The site on this Uma2 family endonuclease from a Chloroflexota bacterium poses a mixed chemical problem: a strand edge offers backbone hydrogen bonds, while the surrounding loops and helices present mostly nonpolar side chains. The designs below are variants of a 94-residue minibinder. All structures and binding effects here come from computation, not experiment.

Target sequence: MVTTEAQTPTVQETEIDPDGLPAPFRLKLPTDWALSDEALIALSDLNEPWQLELTANGELVIMAPEGPESSERASEIGADVAIWNRLARGGHVFGAQLGVRNYDDGSLRAPDVAWMSNEGWDQRDPERGFLSNCPEFIVEVVSPSSSFRQQREKMLEWMSKGALLGWLVDPFREIVVIFRPDTEPEQLDRPDTLSGEDVCEGLEVNLERIWK

Starting binder: SKKLPEPERLTIPYIAVDDDGQEFDVAIDVTEVDENGKVVGADQKIYLEDGNIVIIIADLSNMEGVYENDEEALISLFNLAQKFFFRLYKIVNN

The two are predicted to dock like this:
Amino acid sequence: MVTTEAQTPTVQETEIDPDGLPAPFRLKLPTDWALSDEALIALSDLNEPWQLELTANGELVIMAPEGPESSERASEIGADVAIWNRLARGGHVFGAQLGVRNYDDGSLRAPDVAWMSNEGWDQRDPERGFLSNCPEFIVEVVSPSSSFRQQREKMLEWMSKGALLGWLVDPFREIVVIFRPDTEPEQLDRPDTLSGEDVCEGLEVNLERIWK
Amino acid sequence: SKKLPEPERLTIPYIAVDDDGQEFDVAIDVTEVDENGKVVGADQKIYLEDGNIVIIIADLSNMEGVYENDEEALISLFNLAQKFFFRLYKIVNN
Repeated sequence: MVTTEAQTPTVQETEIDPDGLPAPFRLKLPTDWALSDEALIALSDLNEPWQLELTANGELVIMAPEGPESSERASEIGADVAIWNRLARGGHVFGAQLGVRNYDDGSLRAPDVAWMSNEGWDQRDPERGFLSNCPEFIVEVVSPSSSFRQQREKMLEWMSKGALLGWLVDPFREIVVIFRPDTEPEQLDRPDTLSGEDVCEGLEVNLERIWK
Repeated sequence: SKKLPEPERLTIPYIAVDDDGQEFDVAIDVTEVDENGKVVGADQKIYLEDGNIVIIIADLSNMEGVYENDEEALISLFNLAQKFFFRLYKIVNN
């Protein structure tokens, strides 16, 4: 059965609660479309509160906002990173609103938490609308709106773009997967703490608040 | 869940119209059902006049009760997703 009614989704559209938005959509775009920074920013501004990312394969990902538990978990980790960074007199810390764009393949991704050294920060192109190079340290927290598989693939993408240390935190399975260049990811079952290793020297994050 | 072969997929054709009155041939294909026959995967193809196709892909496995197994509900869900496409289309072609 086919309906040819005009674009009048008024009932469905006006009843959609941003907190209850449907599962993420992906748009598979024509391969010859190239989206400028300005176009992506405009699209994001027009579509609040939806979150937008663009994969390395040219798919536009449209996601609901993070729920409160996922937002809190990311904020708790980010706070520990920021405190460490101030005490170390180190680099730059970012939360979930950072857009990182790879200008070779056009992808645009947002990490839940990121840290970049001063050297990395100085190598960015400040004329670009998004951060033009990959942070050395990335944290992704699995949420109800994203799957472990999708987040694992996203982390592998980060590592391919130059990240030196990645934490994939899954509070539902109570695991952490640690990503390092040129080695297989390491899975830890419900670890109490995580170390920034030689990438974020002296960083230790206590995860007991994340597991509750 | 079970992926449906293309010749046996359910297809819901219709014509979408943007804010400027431009018509697009669209189709919603059910691509995956679970063991109870609940739709858990669908996509919508938007056929552009230049021969390009844009595909909107939806994973419906976590959407309990609201839009499953109802053509009108599927059309309503994908009309929302179309709005993102129409906004993008204007930006790209502006």

Initially, binder I55 and I57 pair through their backbones with target K28 and R26, and the binder's helix lays F84, L88, I91 and V92 against the adjoining surface. Swaps always refer to the binder. Each candidate is built on and compared with the reference, the best design so far.

## Candidate 1

Variant S76E+F84W shows a large predicted loss in affinity. In the reference, S76 has no steady contact, while F84 nestles against target N47, W50 and I62. The variant cannot be placed reliably. Tryptophan may be too bulky there, though its effect is not separated from the glutamate's.

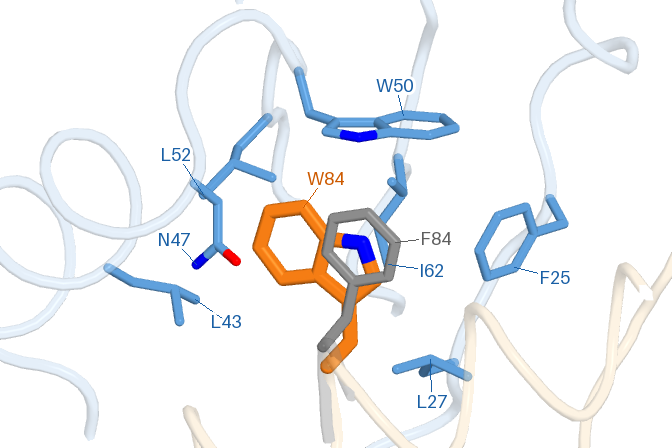
F84W is shown with the old side chain gray, the new one orange, and target residues including N47, W50 and I62 blue. Each close-up shows one of several predicted models, with close polar atoms joined by dashes; the text goes by what most predictions agree on, which may be fewer bonds.

## Candidate 2

For S1R+I91V+V92L, the computed binding verdict is neutral, and the reference stays. The shorter V91 only grazes the target helix where isoleucine met A39, A42 and L43, while L92 adds target L35 to its W33 contact. These changes may offset each other as the binder shifts. Position 1 stays off the interface.

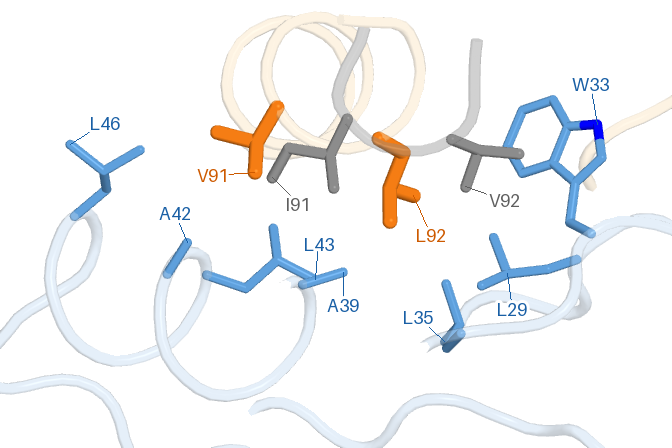
I91V+V92L is shown with target W33, L35, A39, A42 and L43.

## Candidate 3

The I15Y+D29E variant is predicted to outperform the reference in binding, and replaces it. Neither strand position has a steady target contact before or after. The binder repositions, but the contacts do not explain the gain.

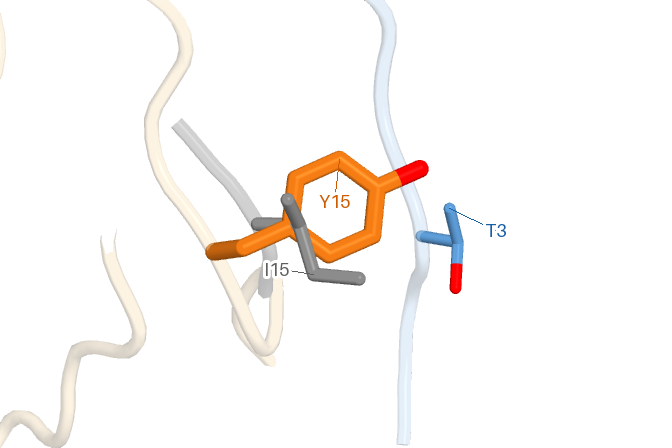
I15Y is shown with target T3.

## Candidate 4

Benchmarked against the reference, D19R+L80P+V92L ranks far lower for predicted binding. Previously, loop residue D19 lay near the like charge of target E13, L80 touched target I16, and V92 touched target W33. No dependable model of the new complex emerges. Proline is the likeliest cause, since it breaks helical backbone hydrogen bonding and V92L appeared in a neutral candidate.

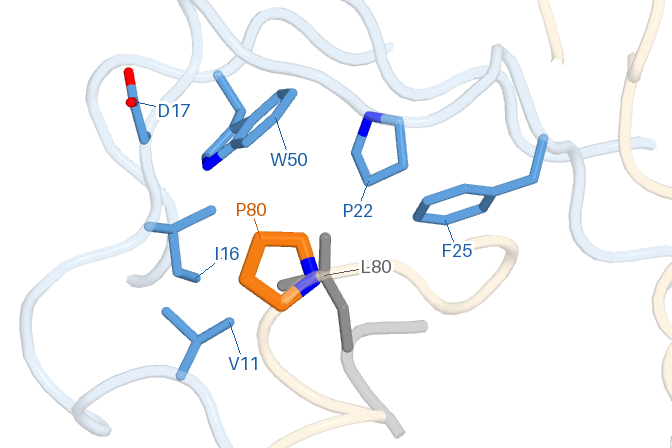
L80P is overlaid on the earlier design's pose, with target I16, P22 and F25.

## Candidate 5

The modelled hold of D19E+A81M+I91L on the target is firmer, making it the new reference. In the helix, A81 reached only target F25, whereas M81 also reaches L21 and P22, plausibly filling spare nonpolar space. As the binder shifts, E19 avoids the close approach to target E13, while L91 keeps target A42 and L43 but loses A39. No swap can take sole credit.

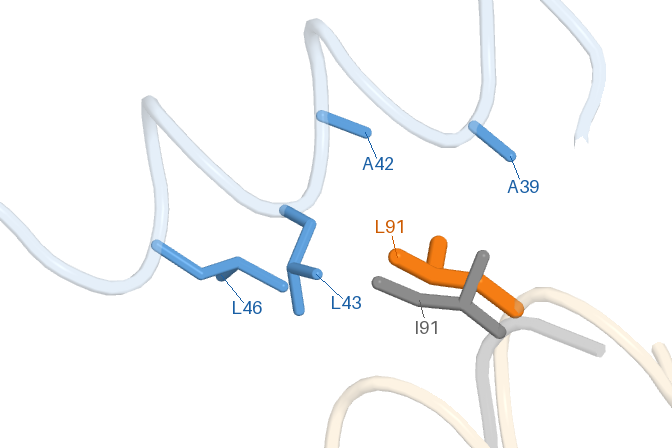
I91L is shown with target A39, A42, L43 and L46.

## Candidate 6

With V54T+Y89T+L91A in place, predicted binding is much weaker than for the reference. Strand residue V54 had rested on target P30, and helix residues Y89 and L91 on target W33 and on A42 and L43, respectively. The variant has no trustworthy placement, perhaps because these polar or smaller replacements remove too much nonpolar surface.

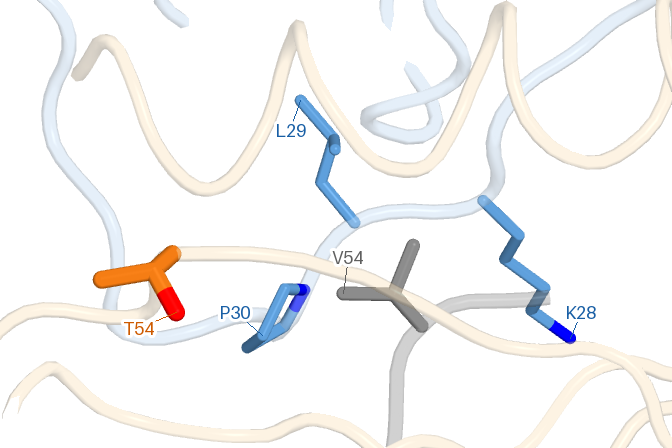
V54T is overlaid on the earlier design's pose, with target K28, L29 and P30.

## Candidate 7

Variant N52S+M81F+F84L shows a computed loss in affinity. Strand residue S52 keeps target P30 but lacks asparagine's hydrogen bond to target D32, and F81 retains methionine's partners. L84 gives up target L21, F25 and W50 while gaining L27, suggesting that leucine cannot span the surface the ring covered.

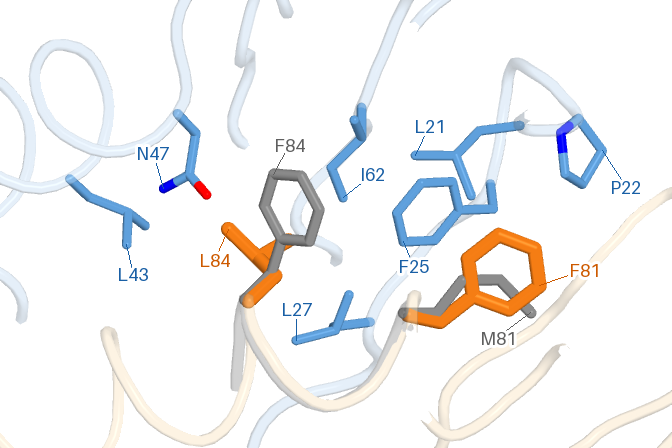
M81F+F84L is shown with target L21, P22, F25, N47 and I62, the old binder overlaid on the new pose.

## Candidate 8

For M81L+Y89I+L91Q, the predicted verdict is unfavorable. L81 loses target L21, I89 still meets target W33, and Q91 leaves target A42 and hydrogen-bonds to N47. The binder moves, drawing L88 off target W33 and L35. New polar contacts, including a salt bridge from binder E32 to target R149, apparently do not repay the lost packing.

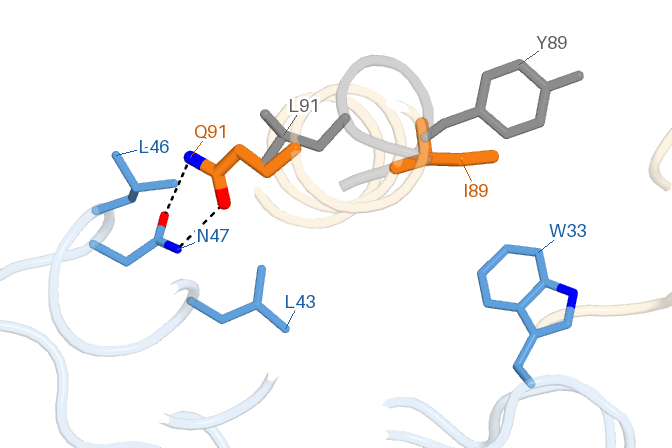
Y89I+L91Q is shown with target W33, L43, L46 and N47, the old binder overlaid on the new pose.

## Candidate 9

In modelled binding, E49P+N52S+L91I outperforms the reference and is carried forward. Isoleucine at 91 adds target A39 and L46 to A42 and L43, so its branching may suit this helix face better. Loop position 49 remains out of contact, and S52 again keeps target P30 without the D32 hydrogen bond. Binder M63 also gains target L21.

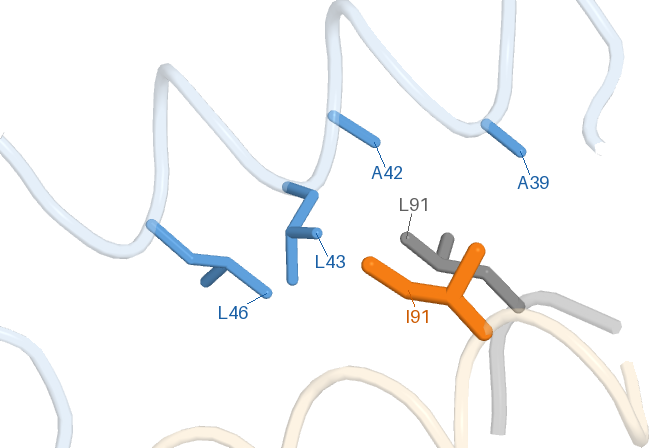
L91I is shown with target A39, A42, L43 and L46.

## Candidate 10

Set against the reference, M63W+L77Y ranks lower for computed binding. Loop residue M63 lay along target G20, L21 and P22, but tryptophan merely brushes G20 in the shifted complex. Helix position 77 keeps target P22. A flexible chain may follow this target loop better than a rigid ring.

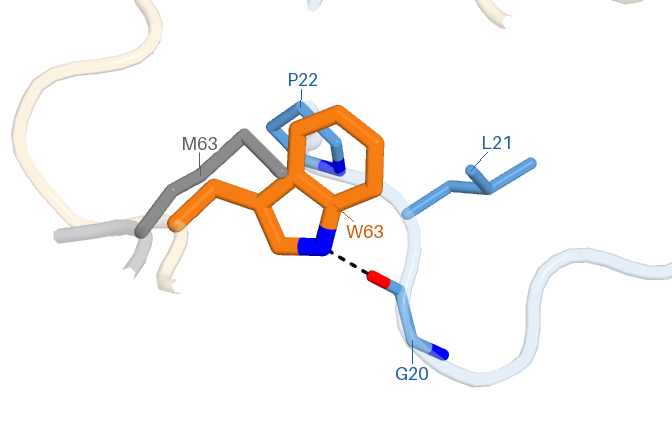
M63W is shown with target G20, L21 and P22.

## Candidate 11

The predicted hold of E19H+I56E+F84I is far looser than the reference's. H19 picks up target Q12, but E56 loses target F25 and puts a charge beside the nonpolar L27. I84 retains only target I16 and I62. Burying a carboxylate and removing the aromatic ring could both be costly.

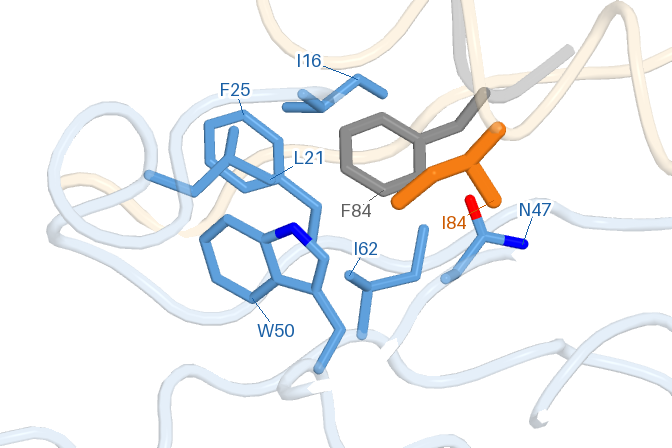
F84I is shown with target I16, F25, N47, W50 and I62.

## Candidate 12

With D59F+Y89F+I91W, binding is expected to be much weaker. Strand residue F59 gains packing around target P24, F25 and R26, and F89 keeps target W33. However, W91 loses target A39, A42 and L43 and only skims L46. Tryptophan may not fit there, which could explain why the binder moves.

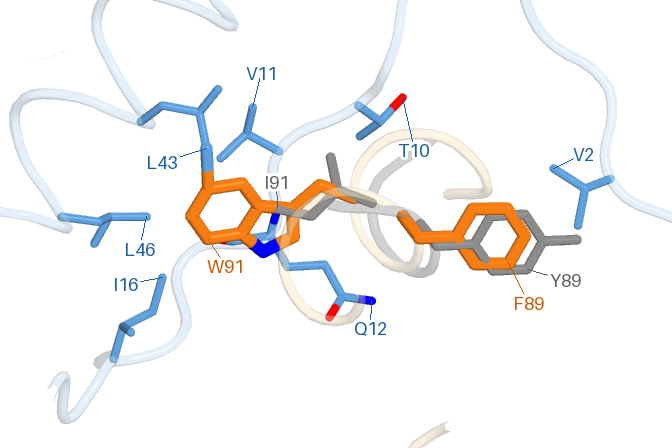
Y89F+I91W is shown with target I16, L43 and L46, the old binder overlaid on the new pose.

## Candidate 13

Variant M63F+M81G shows a large loss in predicted affinity. F63 trades target G20 and L21 for I16, while G81 loses methionine's contacts with target P22 and F25. Glycine may also destabilize the helix. In the shifted complex, binder L48 and S52 leave target W33 and P30.

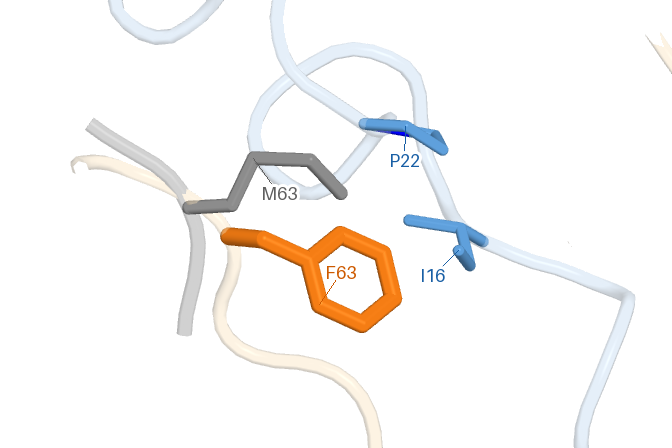
M63F is shown with target I16 and P22, the old binder overlaid on the new pose.

## Candidate 14

For L60K+F84S, the computed verdict is strongly unfavorable. Loop position 60 lets go of target P22. S84 keeps target F25 and hydrogen-bonds to N47, but abandons I16, W50 and I62. A small hydroxyl group seems a poor substitute for the ring's broad nonpolar contact.

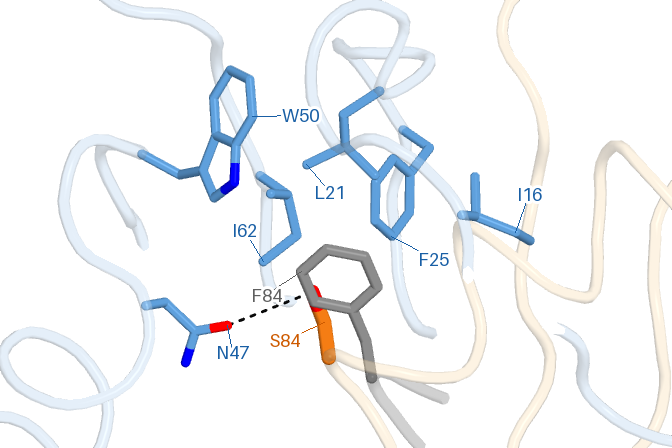
F84S is shown with target I16, F25, N47, W50 and I62.

## Candidate 15

The M63F+L77A+L88M variant is predicted to underperform the reference by a wide margin. F63 retains only target P22, which the shortened A77 now scarcely reaches. M88 exchanges target L35 for L27, and binder F84 slides off target I16 and W50. Thinner coverage of the target loop and a displaced binder helix may both contribute.

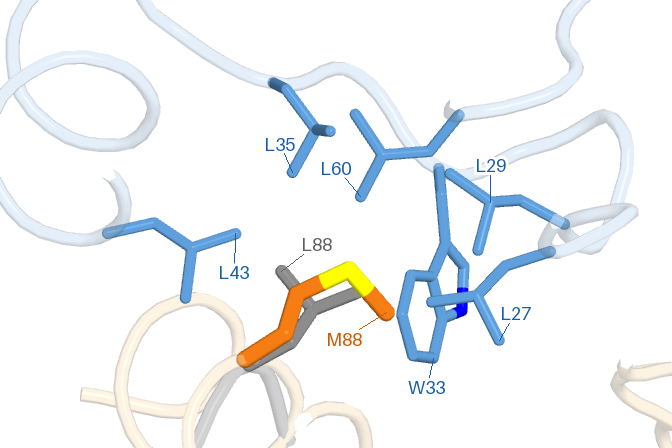
L88M is shown with target L27, L29, W33, L35 and L43, the old binder overlaid on the new pose.

## Candidate 16

Compared with the reference, E19T+L48Y+M63V ranks far lower for modelled binding. Position 19 stays peripheral. Strand residue Y48 loses leucine's contact with target W33, and V63 keeps target P22 but not G20 or L21. Valine is probably too short to follow that loop, though the loss at 48 may matter as much.

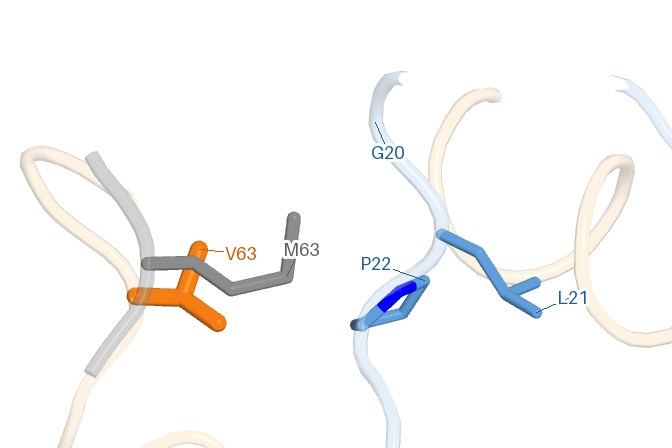
M63V is shown with target G20, L21 and P22.

## Candidate 17

The computed hold of F84L+V92S is much looser than the reference's. L84 gains target L43 and L52 but loses I16, F25 and W50. S92 still touches target W33, now with a polar group. The binder shifts, and its L48, S52 and I56 each lose packing, suggesting that helix swaps can unsettle the strands too.

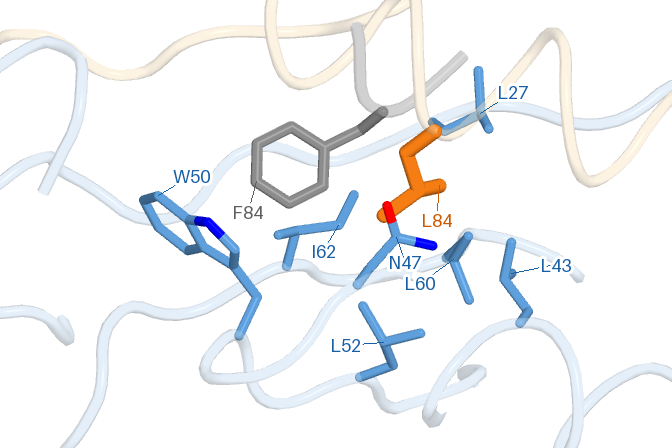
F84L is shown with target L43, N47, W50, L52 and I62.

## The resulting design and its lessons

Candidate 9 is the best overall, with predicted binding far better than the start's. Its net swaps are I15Y+D19E+D29E+E49P+N52S+A81M, since position 91 returns to isoleucine.

Final binder: SKKLPEPERLTIPYYAVDEDGQEFDVAIEVTEVDENGKVVGADQKIYLPDGSIVIIIADLSNMEGVYENDEEALISLFNLMQKFFFRLYKIVNN

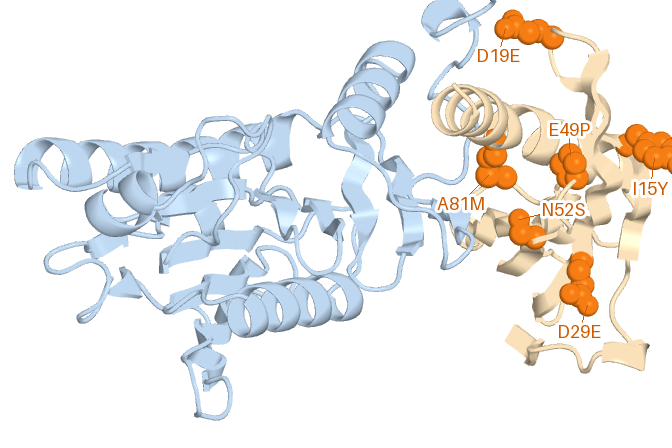
The final complex is shown with the target pale blue, the binder pale orange, and side chains that differ from the start as orange spheres.

The predictions favor a binder that pairs the backbones of I55 and I57 with the target strand and surrounds that pairing with well-fitted nonpolar side chains. Because every candidate combines swaps, preferences at single positions are inferences.

On the helix, they favor phenylalanine at 84 against target F25, W50 and I62, methionine at 81 over target P22 and F25, and a medium aliphatic residue, preferably isoleucine, at 91. Binder R87 supplies hydrogen bonds to target L46 and N47, while binder L48, L88, Y89 and V92 gather around target W33. Elsewhere, they favor flexible methionine at 63 along target G20 to P22, and nonpolar residues at 54, 56 and 60.

The changes to avoid, by these predictions, are replacing F84 or M63, putting proline or glycine in the helix, placing a very small, polar or bulky residue at 91, and trading nonpolar packing for a buried charge or an isolated hydrogen bond.